The target is DNA polymerase III subunit chi from Alteromonadaceae.

Target sequence: MPQVIFYQLTSSDNGVAGRASEVIASAFANKQKISVLCDTQAQAEEVDELLWQLPADRFVPHNLFGEGPQSGTPVEICWRPEQVARRQMVVNVGSGMVPSPNQHRQIIDFVPVDENAKQAARVRYKNYQQAGCNMQFKSA

Starting nanobody (VHH), numbered sequentially along the chain: QLQLVESGGGLVQAGGSMRLSCAASRNIIDLKVGWHRQAPGKQRELVAKIFPSGTRYADSVKGRFTISRDNTKNTVYLQMNSLKVEDTAVYYCAAMEWDDVRLYWGQGTQVTVSS

In silico complex, binder last:
């Protein structure tokens, strides 16, 4: 049964990517391999750039899909569903549901501050729930 | 440990060219190396990166900047052509190993493009 965790963002977060960097760093410290799913290649490039510098107190080796060694890196940043490896954890910074959620043990998702984006997150939450995922919600 | 030293910065006229060098204290053939820049009052941004299978550039510099590597000299270069005033920044070299928690930064080199 996949676990889906939604993190609620606040105005003090530097958007989804900022909060995601903290979650990614914690998962890497626990020796997990992570796929980060974005909507577009441009968004993936932004996440790649941010992870050179965030979190400020830790560094996480990472690559855009296609740039790393054949065996992969601890954090692989994707922008198409077919690029998502069968990894234990997927961090979703995109607007859509992670496809085939049963292929993962954990999915990390976010509730943005913006009201329109918040409604999209509610749709994702409902879709994961209808897919039989174990839902969890964490504030800030 | 890995030490990175940037050089080649200075003053240049708009439309001009300049080449930056990032000299490494050891072999860098299997590393991901990036050039970043930070303009006054702005956040540091990735400009170009080189990795074993290729290169990638920020949209703002595509067609004008070229990153390359000379493994016999343990040096990564950034060739900057058609320079604009908005390219004025401190340029930093950074390197990471694929499965190491260590990120190495150089001290930076100033590039100033005058109109």
């Amino acid at each position: 049964m996949p676990q889906v965790i939604f993190y609620q963002l606040t105005s003090s977060d530097n958007g989804v990517a900022g909060r995601a960097s903290e979650v990614i760093a914690s998962a890497f410290a626990n020796k997990q391999k992570i796929s980060v799913l974005c909507d577009t290649q441009a968004q993936a490039e932004e996440v790649d750039e941010l992870l050179w510098q965030l979190p400020a107190d830790r560094f996480v080796p990472h690559n855009l899909f296609g740039e790393g060694p054949q065996s992969g890196t601890p954090v692989e940043i994707c922008w198409r569903p077919e690029q998502v490896a069968r990894r234990q954890m997927v961090v979703n910074v995109g607007s859509g549901m992670v496809p085939s959620p049963n292929q993962h043990r954990q999915i990390i998702d976010f509730v943005p501050v913006d009201e329109n984006a918040k409604q999209a997150a509610r749709v994702r939450y409902k879709n994961y729930q209808q897919a039989g995922c174990n839902m969890q919600f964490k504030s800030a | 440990q890995l030490q990175l030293v940037e050089s080649g910065g200075g003053l240049v006229q708009a439309g001009g060219s300049m080449r930056l060098s990032c000299a490494a204290s050891r072999n860098i053939i299997d590393l991901k190396v990036g050039w970043h820049r930070q303009a006054p009052g702005k956040q540091r941004e990735l400009v170009a990166k080189i990795f074993p299978s290729g290169t990638r550039y920020a949209d703002s510099v595509k067609g004008r900047f070229t990153i390359s590597r000379d493994n016999t000299k343990n040096t990564v270069y950034l060739q900057m052509n058609s320079l604009k005033v908005e390219d004025t920044a401190v340029y930093y070299c950074a390197a990471m190993e694929w499965d190491d928690v260590r990120l190495y930064w150089g001290q930076g080199t100033q590039v100033t493009v005058s109109s």

All structures and outcomes below are computed by a structure prediction model rather than measured, and real binding may differ.

## Round 1: D100E

The swap D100E in the binder's CDR3 is computed to be neutral, so the starting sequence remains the working design. Aspartate only grazes target F59 and P61, and glutamate does the same. The longer side chain keeps the charge and finds no new partner.

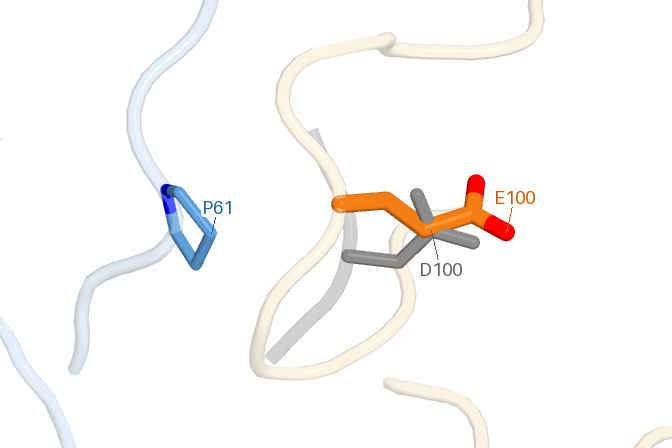
D100E near target P61, with the old side chain in gray, the new one in orange and the target residue in blue. Throughout, dashed lines are the polar contacts of just the one model drawn; the discussion ignores those that don't recur across predictions.

## Round 2: K49N

K49N, in CDR2, is predicted to improve binding and enters the working design. Lysine forms salt bridges with target D48 and E67, whereas the shorter, neutral asparagine makes only glancing contact with target D48 and W52. Meanwhile, binder R56 trades its salt bridge with target E45 for one with D48. Removing the lysine may let R56 settle into a better position on this acidic patch, outweighing the lost ion pairs.

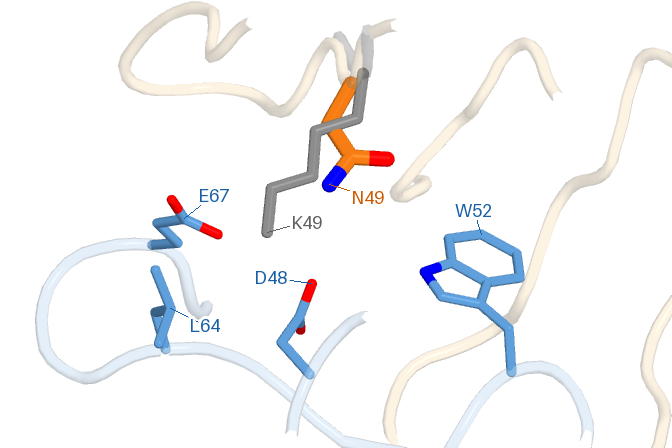
K49N with target D48, W52, L64 and E67.

## Round 3: M96V

With M96V in CDR3, the modelled interaction gets much weaker, and methionine stays. M96 lies against target W52, F59, P61 and H62, while the valine variant cannot be placed reliably on the target. A short, β-branched side chain probably lacks the reach and flexibility that let methionine fit among these rings.

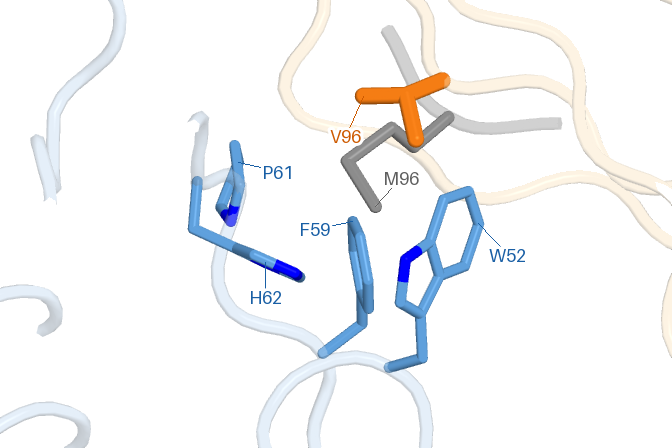
M96V among target W52, F59, P61 and H62.

## Round 4: A94F

The CDR3 swap A94F is computed to be favorable and is carried forward with K49N. Both side chains touch target W52, but phenylalanine offers the indole a much broader surface, which plausibly accounts for the gain.

The surrounding interface also adjusts. Binder W105 now meets target W52, binder Q43 meets target Q53, and binder W98 meets target E67. Binder K32 gives up its salt bridge with target D48 and its contact with W52, and binder L46 no longer packs against target E49.

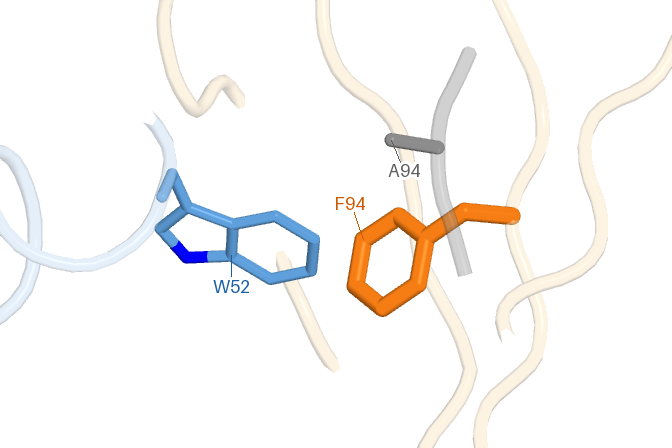
A94F beside target W52.

## Round 5: N49R

N49R is predicted to impair binding, so the working design keeps asparagine at this CDR2 site. N49 only brushes target E67, whereas arginine rests against it and forms salt bridges with target D48 and E67. Binder R56 moves from target D48 back to E45.

Lysine and arginine at position 49 thus both fare worse than asparagine, and both leave R56 without its bridge to D48. This suggests that a second positive side chain here competes with R56 for the same acidic patch.

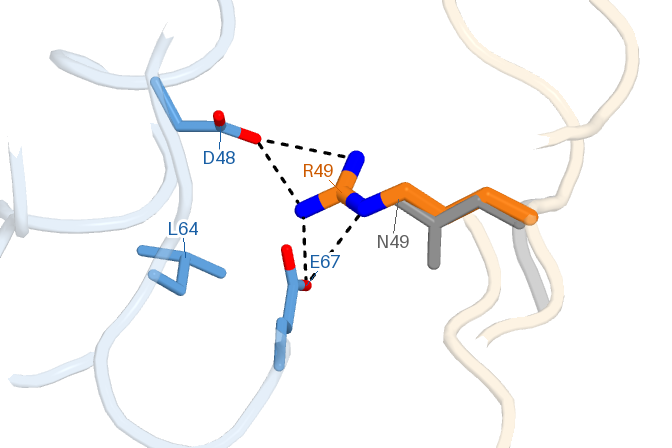
N49R with target D48, L64 and E67.

## Round 6: F51H

In CDR2, F51H is computed to be strongly unfavorable and is dropped. Like phenylalanine, histidine lies against target E67. It also donates a hydrogen bond to that residue's backbone, and binder P52 gains contact with target G68. These contacts do not explain the loss, although the cost of shielding a more polar ring from water may contribute.

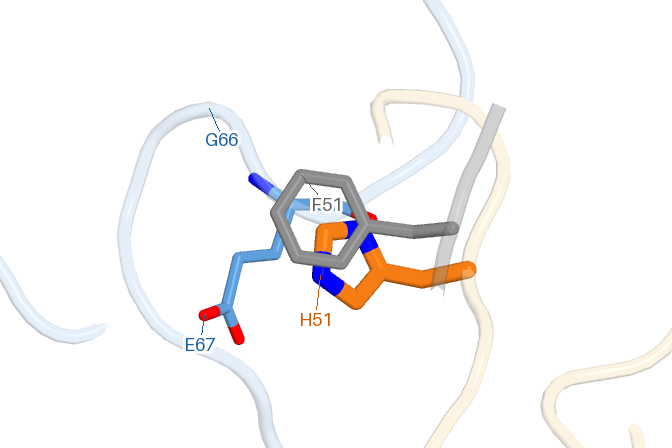
F51H next to target G66 and E67.

## Round 7: K32L

The modelled interaction becomes far weaker with K32L in CDR1, and lysine is retained. In the working design, K32 hydrogen bonds to the backbone of target H62 and forms a salt bridge with target E67. The variant has no dependable binding geometry. Leucine's hydrocarbon side chain can supply neither polar interaction, which is a likely cause.

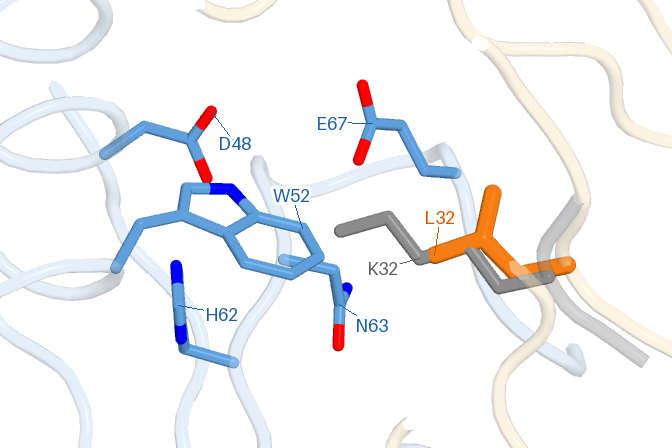
K32L, with the variant superimposed on the earlier design's pose, near target D48, W52, H62, N63 and E67.

## Round 8: R56E

R56E, a charge reversal in CDR2, is predicted to impair binding severely and is not kept. Arginine pairs with target D48 and E67 and leans on target L64. With glutamate, the model cannot settle on a bound arrangement. The swap presumably replaces attraction with repulsion by putting a carboxylate among the target's acidic side chains.

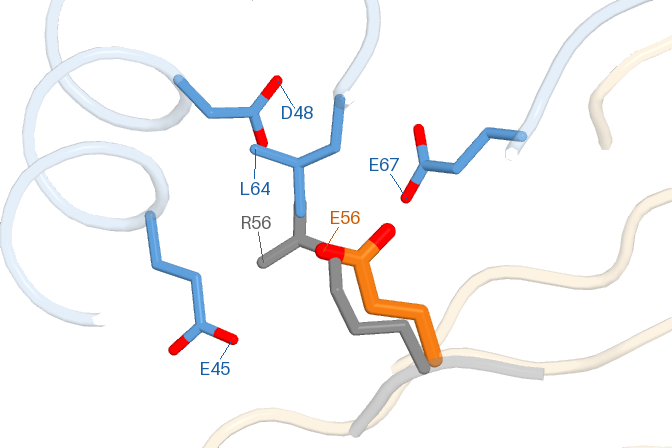
R56E, with the variant overlaid on the earlier design's pose, near target E45, D48, L64 and E67.

## Round 9: F94M

F94M is computed to be highly unfavorable, leaving phenylalanine in place in CDR3. F94 sits against target W52, but the placement of the methionine variant is too uncertain to assign contacts. Since the smaller alanine supported a defined complex earlier, lost bulk alone is an unlikely explanation. A flat, rigid ring may fit beside the indole in a way that a flexible chain does not.

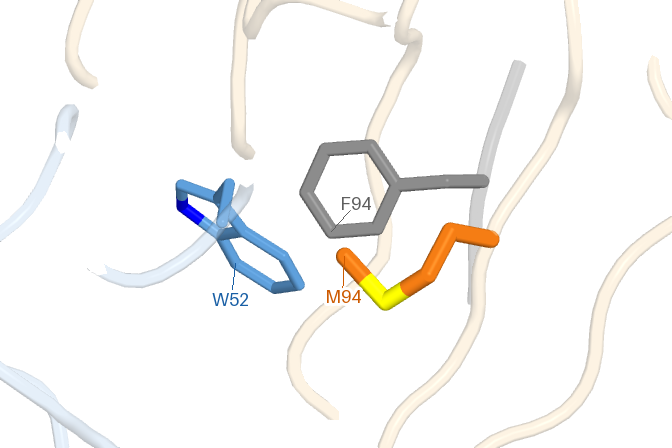
F94M beside target W52.

## Round 10: A58R

With A58R in CDR2, the modelled interaction gets stronger, and the swap joins K49N+A94F in the working design. Alanine has no consistent contact with the target, while arginine reaches target E49 and forms a salt bridge. Binder Q43 loses its contact with target Q53. Unlike arginine at position 49, this one engages a carboxylate that binder R56 does not use, which may be why the added charge helps here.

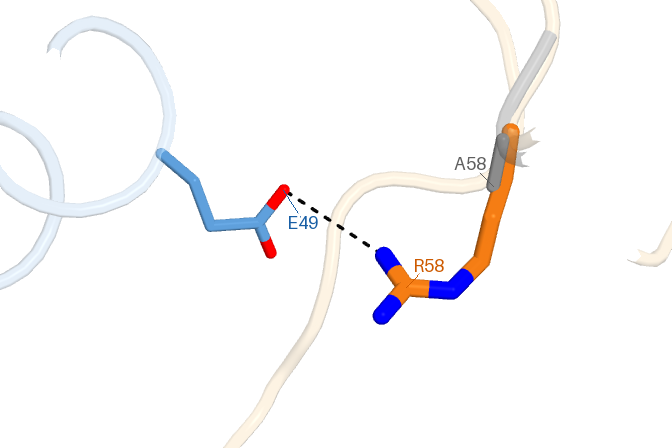
A58R with target E49.

## Round 11: V101L

The CDR3 swap V101L is predicted to impair binding, and valine stays. Valine touches target F28, and leucine extends that contact to target P61 and P74.

Nearby, binder K32 exchanges its hydrogen bond to the target H62 backbone for one to N63 and a salt bridge with E67, and binder R56 gains packing against target E67. Binder W98 loses contact with target E67, as does binder D99 with target P74. The larger side chain may gain its contacts at the cost of displacing its neighbors.

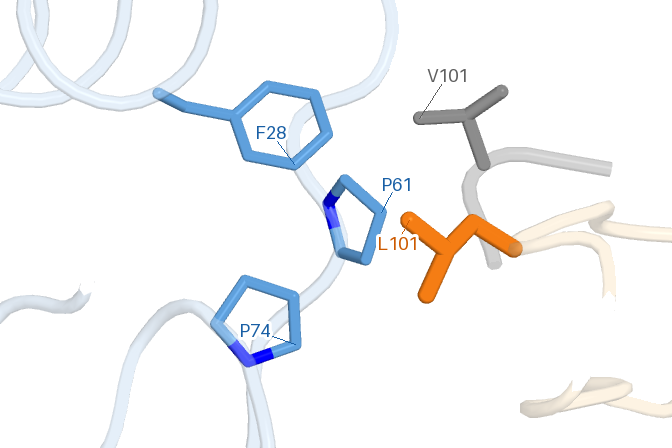
V101L, with the old binder superimposed on the new pose, near target F28, P61 and P74.

## Round 12: T55S

T55S in CDR2 leaves predicted binding essentially unchanged, and the working design keeps threonine. Neither residue makes a persistent contact with the target, consistent with the loss of a methyl group mattering little here.

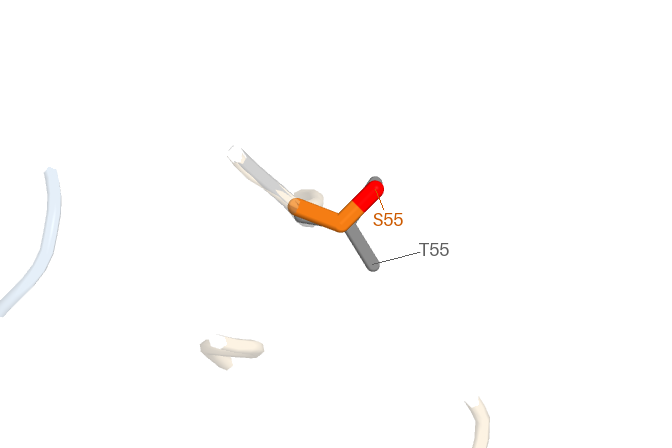
T55S, with no target residue close enough to be drawn.

## Round 13: K32Q

K32Q is computed to be very unfavorable, so lysine remains in CDR1. At this stage K32 donates a hydrogen bond to the backbone of target H62, and the glutamine variant yields no trustworthy complex. Glutamine can also donate hydrogen bonds, yet like leucine it is a poor substitute. The site therefore seems to need lysine's charge or reach, beyond simple polarity.

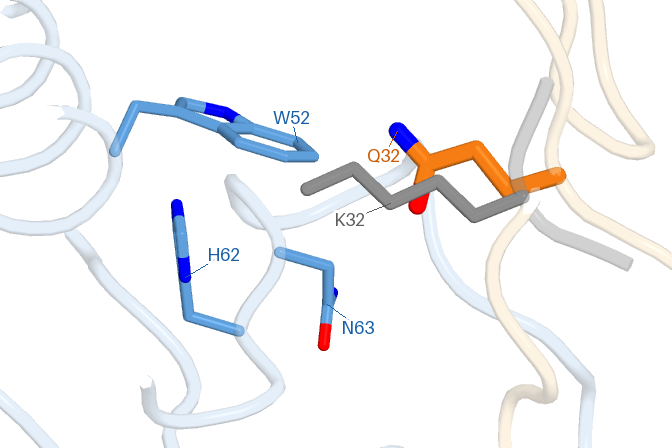
K32Q with target W52, H62 and N63.

## Round 14: F51K

A much weaker modelled interaction follows F51K in CDR2, and the swap is discarded. Phenylalanine rests against target E67. Lysine might seem a natural partner for that glutamate, but the variant's position on the target is unresolved. Together with F51H, this suggests that the site favors a nonpolar ring against E67 over a polar or charged partner.

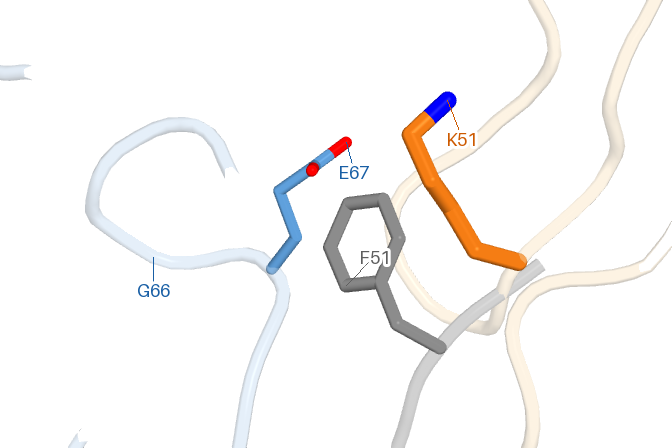
F51K next to target G66 and E67.

## Round 15: W98L

W98L, in CDR3, is predicted to impair binding greatly, and tryptophan is kept. The indole spreads over target N63, E67, G68, P69 and T73, of which leucine reaches only G68 and P69. Binder M96 loses target P61, and binder D99 loses target P74. Binder K32 shifts from the target H62 backbone to N63 and E67, much as it does with V101L. The broad ring probably both covers this target loop and holds neighboring binder residues in register.

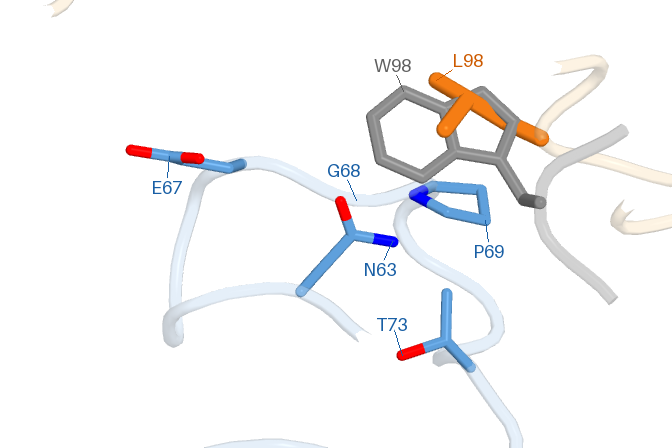
W98L with target N63, E67, G68, P69 and T73.

## The final design and what the target favors

The best design of the series is K49N+A94F+A58R. It is predicted to bind far better than the starting nanobody, and its interface is modelled with confidence.

Final sequence: QLQLVESGGGLVQAGGSMRLSCAASRNIIDLKVGWHRQAPGKQRELVANIFPSGTRYRDSVKGRFTISRDNTKNTVYLQMNSLKVEDTAVYYCFAMEWDDVRLYWGQGTQVTVSS

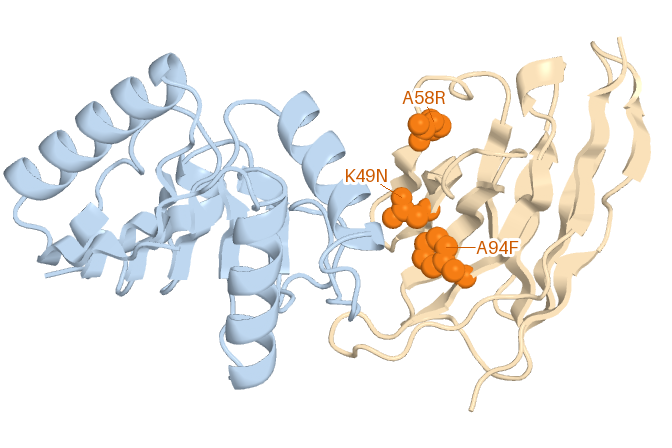
The whole final complex, with the target in pale blue, the binder in pale orange and the side chains changed by K49N+A94F+A58R as orange spheres.

The predictions favor a binder that surrounds target W52, on a helix, with aromatic and nonpolar side chains. Binder H36, F94, M96, L103 and W105 do this, with M96 and L103 also covering target F59. Of the residues tried, an aromatic ring does best at position 94 and a long, flexible methionine at 96. Along the target loop from H62 to P74, the preference is for a broad tryptophan at binder position 98, a nonpolar ring at 51 and a lysine at 32 that reaches the H62 backbone. Compact valine is favored over leucine at position 101, beside target F28.

The target's acidic residues call for well-placed positive charge, with binder R56 serving D48 and E67, binder R58 serving E49, and a small neutral residue at binder position 49. The predictions disfavor a positive charge at 49, a negative one at 56, polar replacements at 51, loss of the lysine at 32, and smaller side chains at 94, 96 or 98. Conservative swaps at 55 and 100 make little difference. Added contacts alone are a poor guide, since several variants gain them and are still predicted to bind less well.